The target is a bacterial antibiotic biosynthesis monooxygenase.

Target sequence: MSNALTWIVLMSVRDGELDNARTLMREMVESTQAEPGTLAYEWFLTEDSSTCHLYERYADSDAAMVHIGTFGQKYAERFMGCFEPTNVHVYGEPSAEARTALDEFDATYFGTFGGFFR

Starting nanobody, numbered sequentially along the chain: QVQLVESGGGLVQAGGSLRLSCTASGYFFGRLIEAWYRQAPGKERELVAAITEDGSTEYADSVKGRFTISRDNTKNTVSLQMDSLKPEDTAVYYCNALMLKFVGSREVEFWGQGTQVTVSS

All structures and effects on binding described here come from structure prediction, not from experiment.

## Round 1

Phe28Ala/Phe102Ile is predicted to weaken binding greatly, so the starting nanobody remains the parent sequence. Binder Phe102, in CDR3, sits against a hydrophobic patch formed by target Val9, Phe71, Phe79, Met80, Pro85, Val88 and Phe105, whereas Phe28 in CDR1 only grazes the target. The variant has no reliable pose, but isoleucine probably covers this patch less well than an aromatic ring.

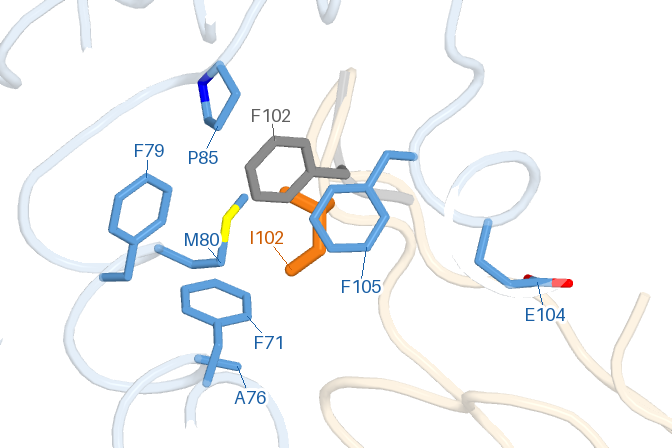
Phe102Ile, with the old side chain gray, the new one orange, and target residues including Phe71, Phe79 and Phe105 blue. In every panel, a dashed line is a polar contact in that particular model; only those that persist from model to model count as bonds in the text.

## Round 2

Predicted binding weakens with Phe29Leu/Thr52Asp. In the parent sequence, CDR1 Phe29 rests on target Phe71, Met80, Glu104 and Phe105, while CDR2 Thr52 makes no consistent contact. Losing the ring is a plausible cause, although the variant cannot be placed with confidence and the added charge may also matter.

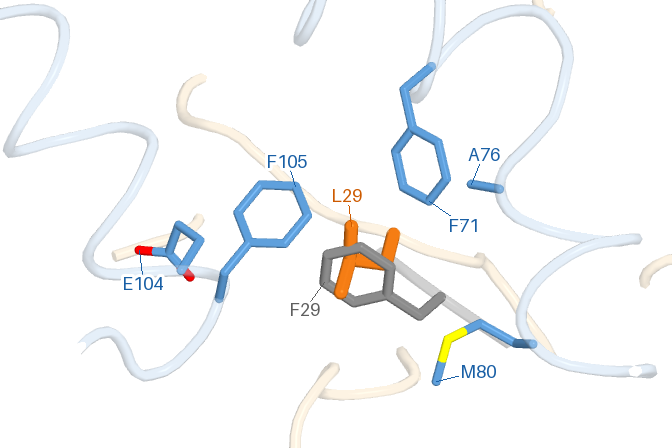
Phe29Leu beside target Phe71, Met80 and Phe105.

## Round 3

Phe29His/Val103Ile is also predicted to weaken binding. Binder Val103 lies against target Thr86, Asn87 and Asp106, and its backbone hydrogen-bonds to that aspartate. Isoleucine may crowd this site, or histidine may be too polar for the largely hydrophobic surroundings of binder position 29. The new contacts are uncertain.

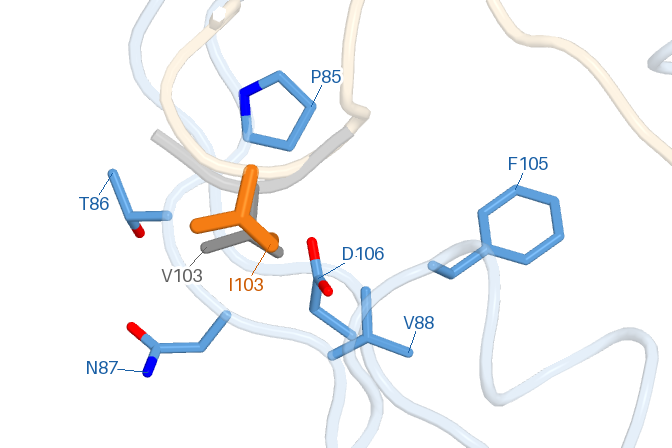
Val103Ile near target Thr86, Asn87 and Asp106.

## Round 4

With Lys101Glu/Phe102Leu, binding is predicted to weaken sharply. Binder Lys101 forms a salt bridge with target Glu104 and hydrogen-bonds to its backbone. No dependable pose emerges, but glutamate would bring like charges together, and leucine would offer the hydrophobic patch less surface than phenylalanine.

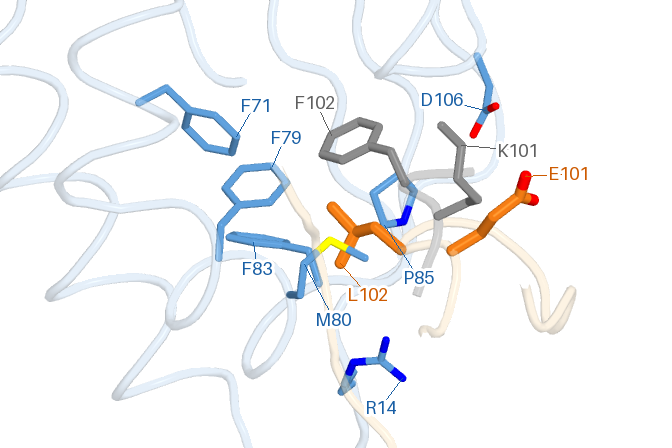
Lys101Glu/Phe102Leu overlaid on the earlier pose, with target Phe71, Phe79 and Met80.

## Round 5

The pair Phe28Asn/Phe29Ile weakens predicted binding. It removes two neighboring rings from CDR1 and leaves the binding mode unresolved. Binder Phe28 only brushes target Ala76 and Glu77, so the likelier cost is the packing of binder Phe29 against target Phe71, Met80 and Phe105.

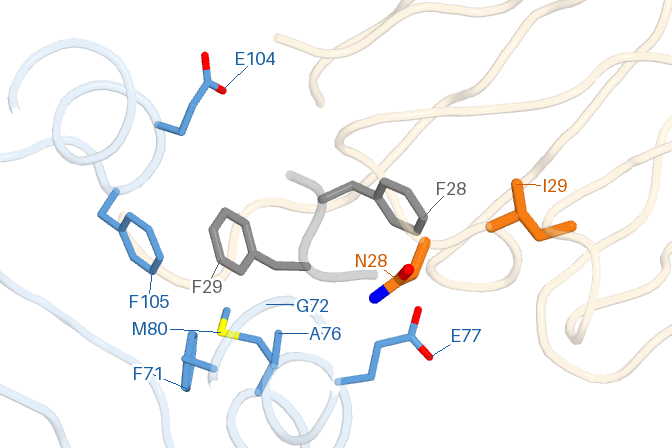
Phe28Asn/Phe29Ile superimposed on the earlier pose, near target Phe71, Ala76 and Met80.

## Round 6

Phe102Asp/Arg106Thr is predicted to weaken binding severely. The variant's placement is uncertain, but in the parent geometry aspartate would bury a charge in the hydrophobic patch, which is usually costly. Threonine also cannot keep the salt bridge between binder Arg106 and target Asp106.

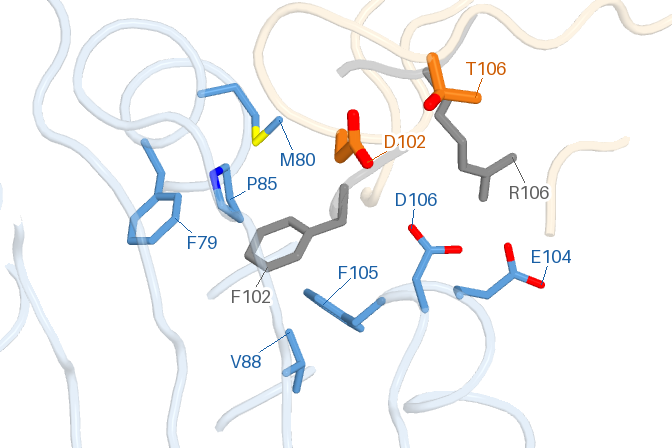
Phe102Asp/Arg106Thr laid onto the earlier pose, with target Phe79, Val88 and Asp106.

## Round 7

For Lys101Tyr/Val103Leu, the prediction is much weaker binding. Tyrosine lacks the charge that pairs binder Lys101 with target Glu104. Leucine is longer than valine and branches differently, so it may fit poorly along target Thr86 and Asn87. Without a trustworthy pose, both explanations remain tentative.

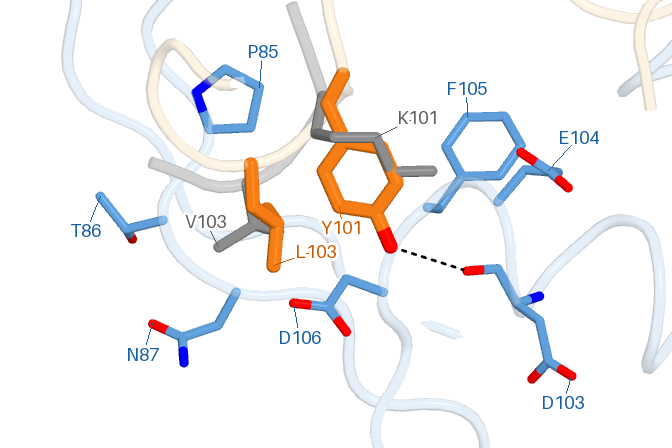
Lys101Tyr/Val103Leu beside target Thr86, Asn87 and Glu104.

## Round 8

Glu53Lys/Glu58Lys/Gly104His is predicted to strengthen binding, and all three mutations enter the parent sequence. Binder His104 keeps the glycine's backbone hydrogen bond to the backbone of target Pro85 and adds packing against target Thr86, which may explain the gain. CDR2 positions 53 and 58 make no lasting contact before or after, though their new positive charges could complement this acidic site from a distance.

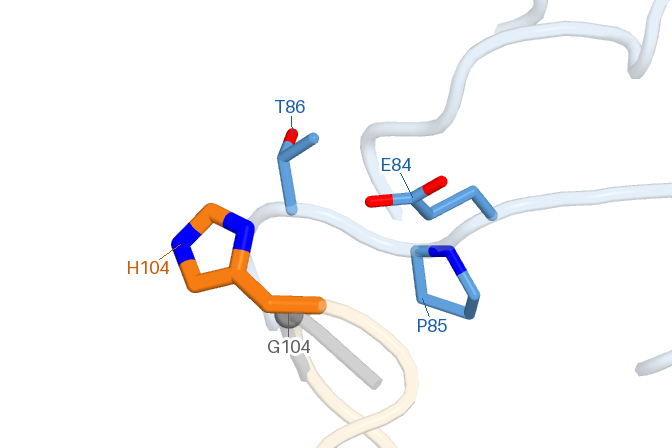
Gly104His alongside target Glu84, Pro85 and Thr86.

## Round 9

Relative to the new parent sequence, Phe29Val/Ser105Glu/Arg106Lys greatly weakens predicted binding. Valine is probably too short to reach target Phe71 and Met80 as binder Phe29 does. The other mutations may disturb the hydrogen bond from binder Ser105 to target Arg14 and the salt bridge to target Asp106, but the new arrangement is unresolved.

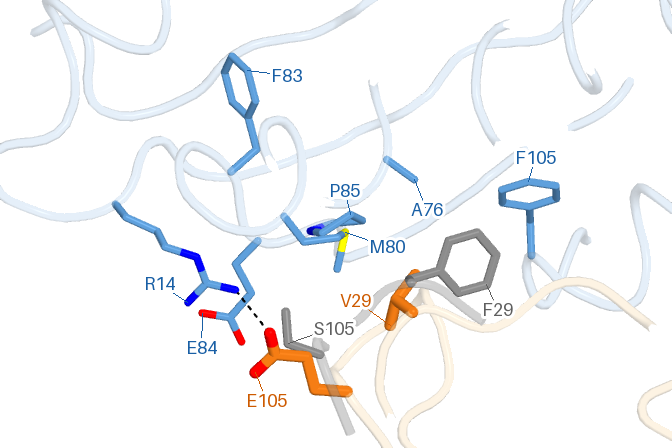
Phe29Val/Ser105Glu with target Arg14, Met80 and Glu84.

## Round 10

Binding is predicted to weaken with Gly30Ser/Leu100Arg/Phe102Tyr. Binder Gly30 and Leu100 make only glancing contact with target Glu77 and Met80, respectively. The variant has no well-defined pose, but arginine could be repelled by target Arg14, and the tyrosine hydroxyl may be poorly accommodated in the hydrophobic patch.

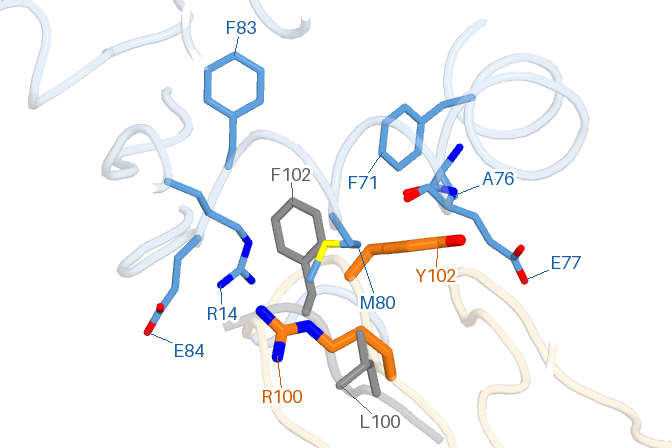
Leu100Arg/Phe102Tyr overlaid on the earlier pose, near target Arg14, Phe71 and Met80.

## Round 11

Gly30Leu/Leu100Glu is predicted to strengthen binding greatly, and both mutations are carried forward. Binder Leu30 packs against target Glu77 and Met80, where glycine had almost no reach. Binder Glu100 forms a salt bridge with target Arg14 and also lies against Met80.

CDR1 rearranges as well. Its Tyr27 gains contact with target Met65 and a backbone hydrogen bond to target Glu104. Binder Phe28 moves onto target Phe71, while binder Phe29 withdraws from the interface. The gain may reflect both the direct contacts and this shift, and it cannot be assigned to either mutation alone.

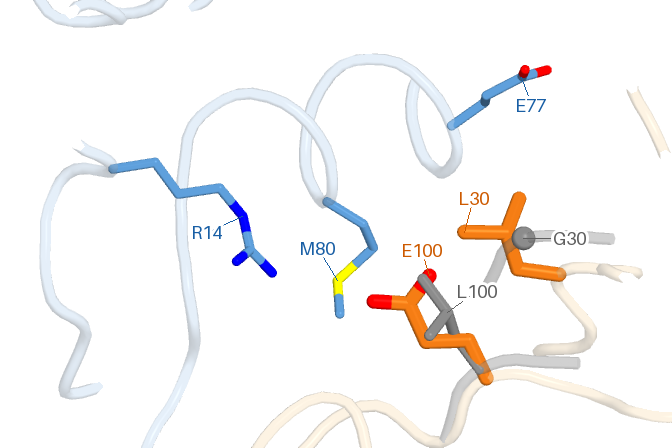
Gly30Leu/Leu100Glu with target Arg14, Glu77 and Met80.

## Round 12

Leu30Phe/Phe102His weakens predicted binding by a wide margin. Histidine keeps a ring at binder position 102, but a smaller, more polar one that probably suits the hydrophobic patch poorly. Phenylalanine may also be too bulky where binder Leu30 meets target Glu77 and Met80. No reliable pose is available to check either idea.

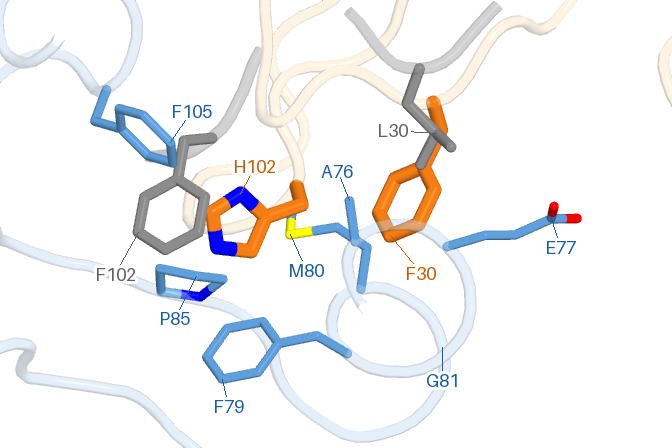
Leu30Phe/Phe102His superimposed on the earlier pose, with target Glu77, Phe79 and Met80.

## Round 13

Gly26Asn/His104Tyr is predicted to weaken binding. The local contacts do not explain this: binder residue 26 still grazes target Glu104, and the tyrosine retains the histidine's contacts with target Pro85 and Thr86. Elsewhere, binder Gln1 and Lys101 lose hydrogen bonds to target Glu104, and binder Glu100 loses its salt bridge.

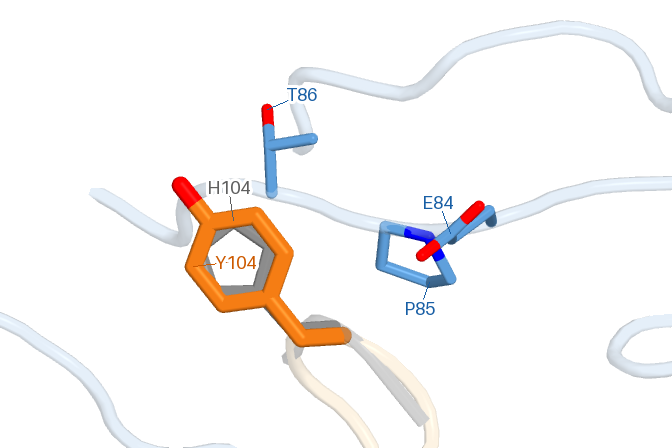
His104Tyr next to target Glu84, Pro85 and Thr86.

## Round 14

With Phe28Ile/Glu100Leu, predicted binding is much weaker. Binder Phe28 now nestles among target Phe71, Ala76, Met80 and Phe105 in the parent sequence, and isoleucine holds none of these contacts. Binder Phe29 moves back in, apparently without compensating. Binder Leu100 still touches target Met80 but cannot pair with target Arg14.

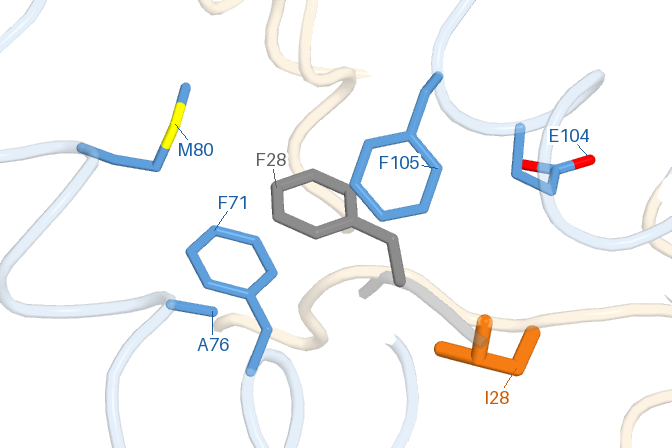
Phe28Ile with target Phe71, Ala76, Met80 and Phe105.

## Round 15

Glu34Asp/Met99Lys is predicted to weaken binding substantially. Binder residue 34 stays out of contact, while Lys99 gains a salt bridge to target Glu104 where methionine had no stable partner. However, binder Gln1 and Tyr27 lose their backbone hydrogen bonds to the same glutamate, so the new ion pair may displace more useful interactions.

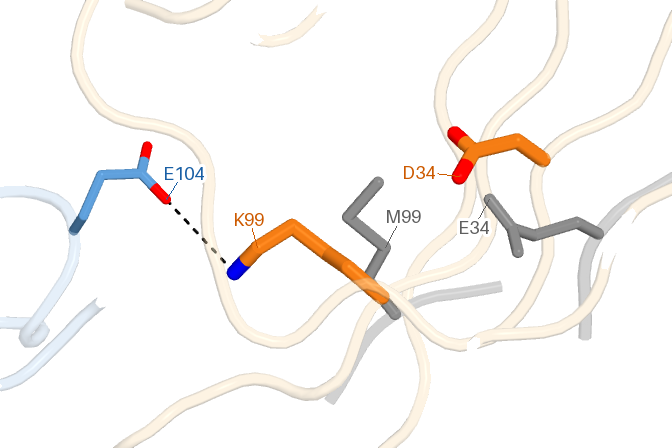
Glu34Asp/Met99Lys and target Glu104.

## Round 16

Phe28Ile/Met99Leu weakens predicted binding. Binder Ile28 again loses the ring's contacts and Phe29 shifts onto target Phe71 and Ala76, while neither residue at binder position 99 engages the target. The loss is smaller than in round 14, which suggests that removing binder Glu100 carries its own cost there.

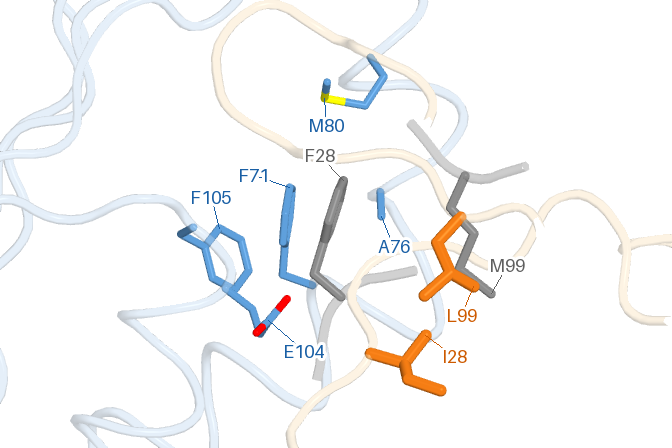
Phe28Ile/Met99Leu with target Phe71, Ala76 and Glu104.

## Round 17

Binding is predicted to weaken sharply with Lys53Ser/Glu100Leu/Ser105Asp. Binder Asp105 turns the serine's hydrogen bond to target Arg14 into a salt bridge, but sits close to the like charge of target Glu84. Binder Leu100 forfeits the glutamate's bridge to Arg14, and binder Ser53 merely brushes target Glu77. Binder Phe28 also leaves target Phe71 and Ala76, so both repulsion and CDR1 displacement may contribute.

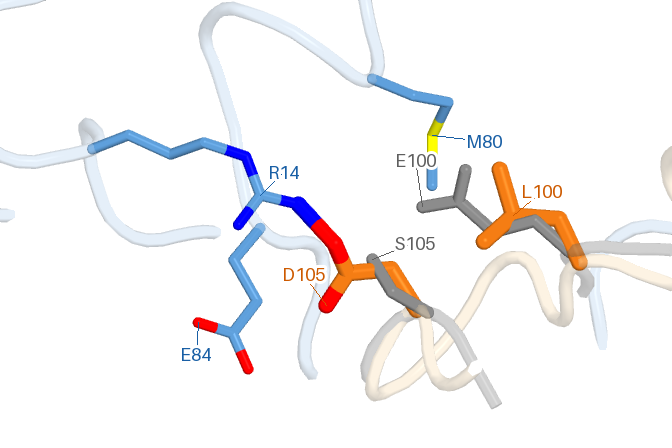
Glu100Leu/Ser105Asp near target Arg14, Met80 and Glu84.

## Round 18

For Gly26Arg/Tyr27Arg/Phe102Ile, the prediction is far weaker binding. Binder Tyr27 lies across target Met65, Ile68, Thr100, Ala101 and Glu104 and hydrogen-bonds to target Glu97, whereas binder Gly26 hardly makes contact. Flexible, charged arginine is probably a poor replacement for that ring, and Phe102Ile repeats a mutation from round 1. The variant cannot be positioned reliably.

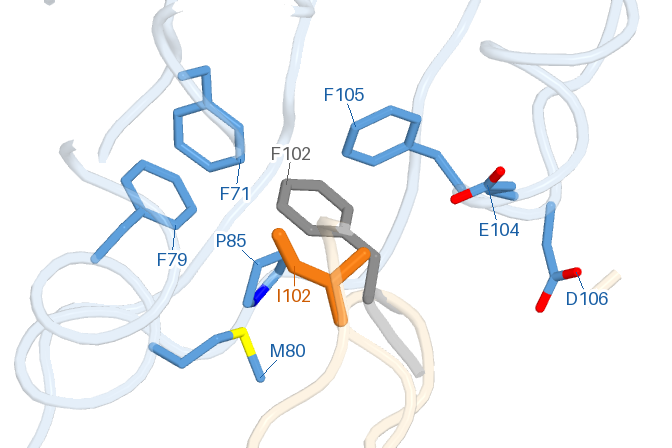
Phe102Ile among target Phe71, Phe79, Met80 and Phe105.

## Round 19

Phe29Leu/Leu30Ile is predicted to strengthen binding, and both mutations are kept. Binder Ile30 retains the packing against target Glu77 and Met80 and also reaches target Ala76, which may outweigh the loss of the salt bridge between binder Glu100 and target Arg14. Binder position 29 has no consistent contact before or after. This probably explains why leucine is tolerated here, whereas in round 2 it replaces a ring that is part of the interface.

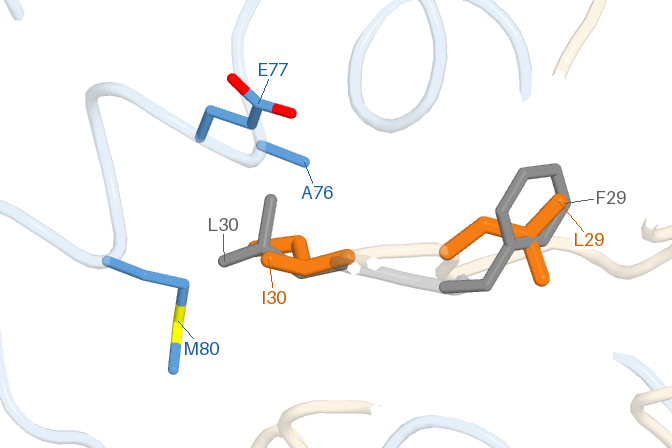
Phe29Leu/Leu30Ile beside target Ala76, Glu77 and Met80.

## Final design and target preferences

The round 19 variant is the best design overall and is predicted to bind much more strongly than the starting nanobody. It carries Phe29Leu/Gly30Ile/Glu53Lys/Glu58Lys/Leu100Glu/Gly104His.

Final sequence: QVQLVESGGGLVQAGGSLRLSCTASGYFLIRLIEAWYRQAPGKERELVAAITKDGSTKYADSVKGRFTISRDNTKNTVSLQMDSLKPEDTAVYYCNALMEKFVHSREVEFWGQGTQVTVSS

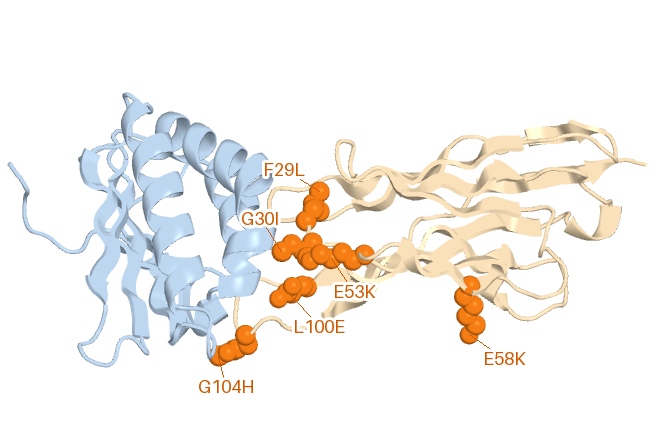
The final complex, with the target pale blue, the binder pale orange, and side chains that differ from the start as orange spheres.

The predictions favor a binder that covers the hydrophobic surface around target Phe71, Met80 and Phe105 from two loops. CDR3 supplies Phe102, and every variant replacing it fares worse, although always alongside other mutations. CDR1 supplies a second phenylalanine, finally at position 28, flanked by Tyr27 and an aliphatic side chain at position 30 against the target's helices. Once Phe28 is engaged, position 29 appears not to need a ring.

Around this core, the favored binder has Val103 and His104 along the target strand, Ser105 hydrogen-bonded to target Arg14, and Lys101 and Arg106 facing target Glu104 and Asp106. Glutamate is favored at binder position 100, though its salt bridge appears dispensable. The predictions argue against smaller or more polar residues at binder position 102, against removing the engaged CDR1 rings, and against new salt bridges that sit beside a like charge or come at the expense of the backbone hydrogen bonds to target Glu104.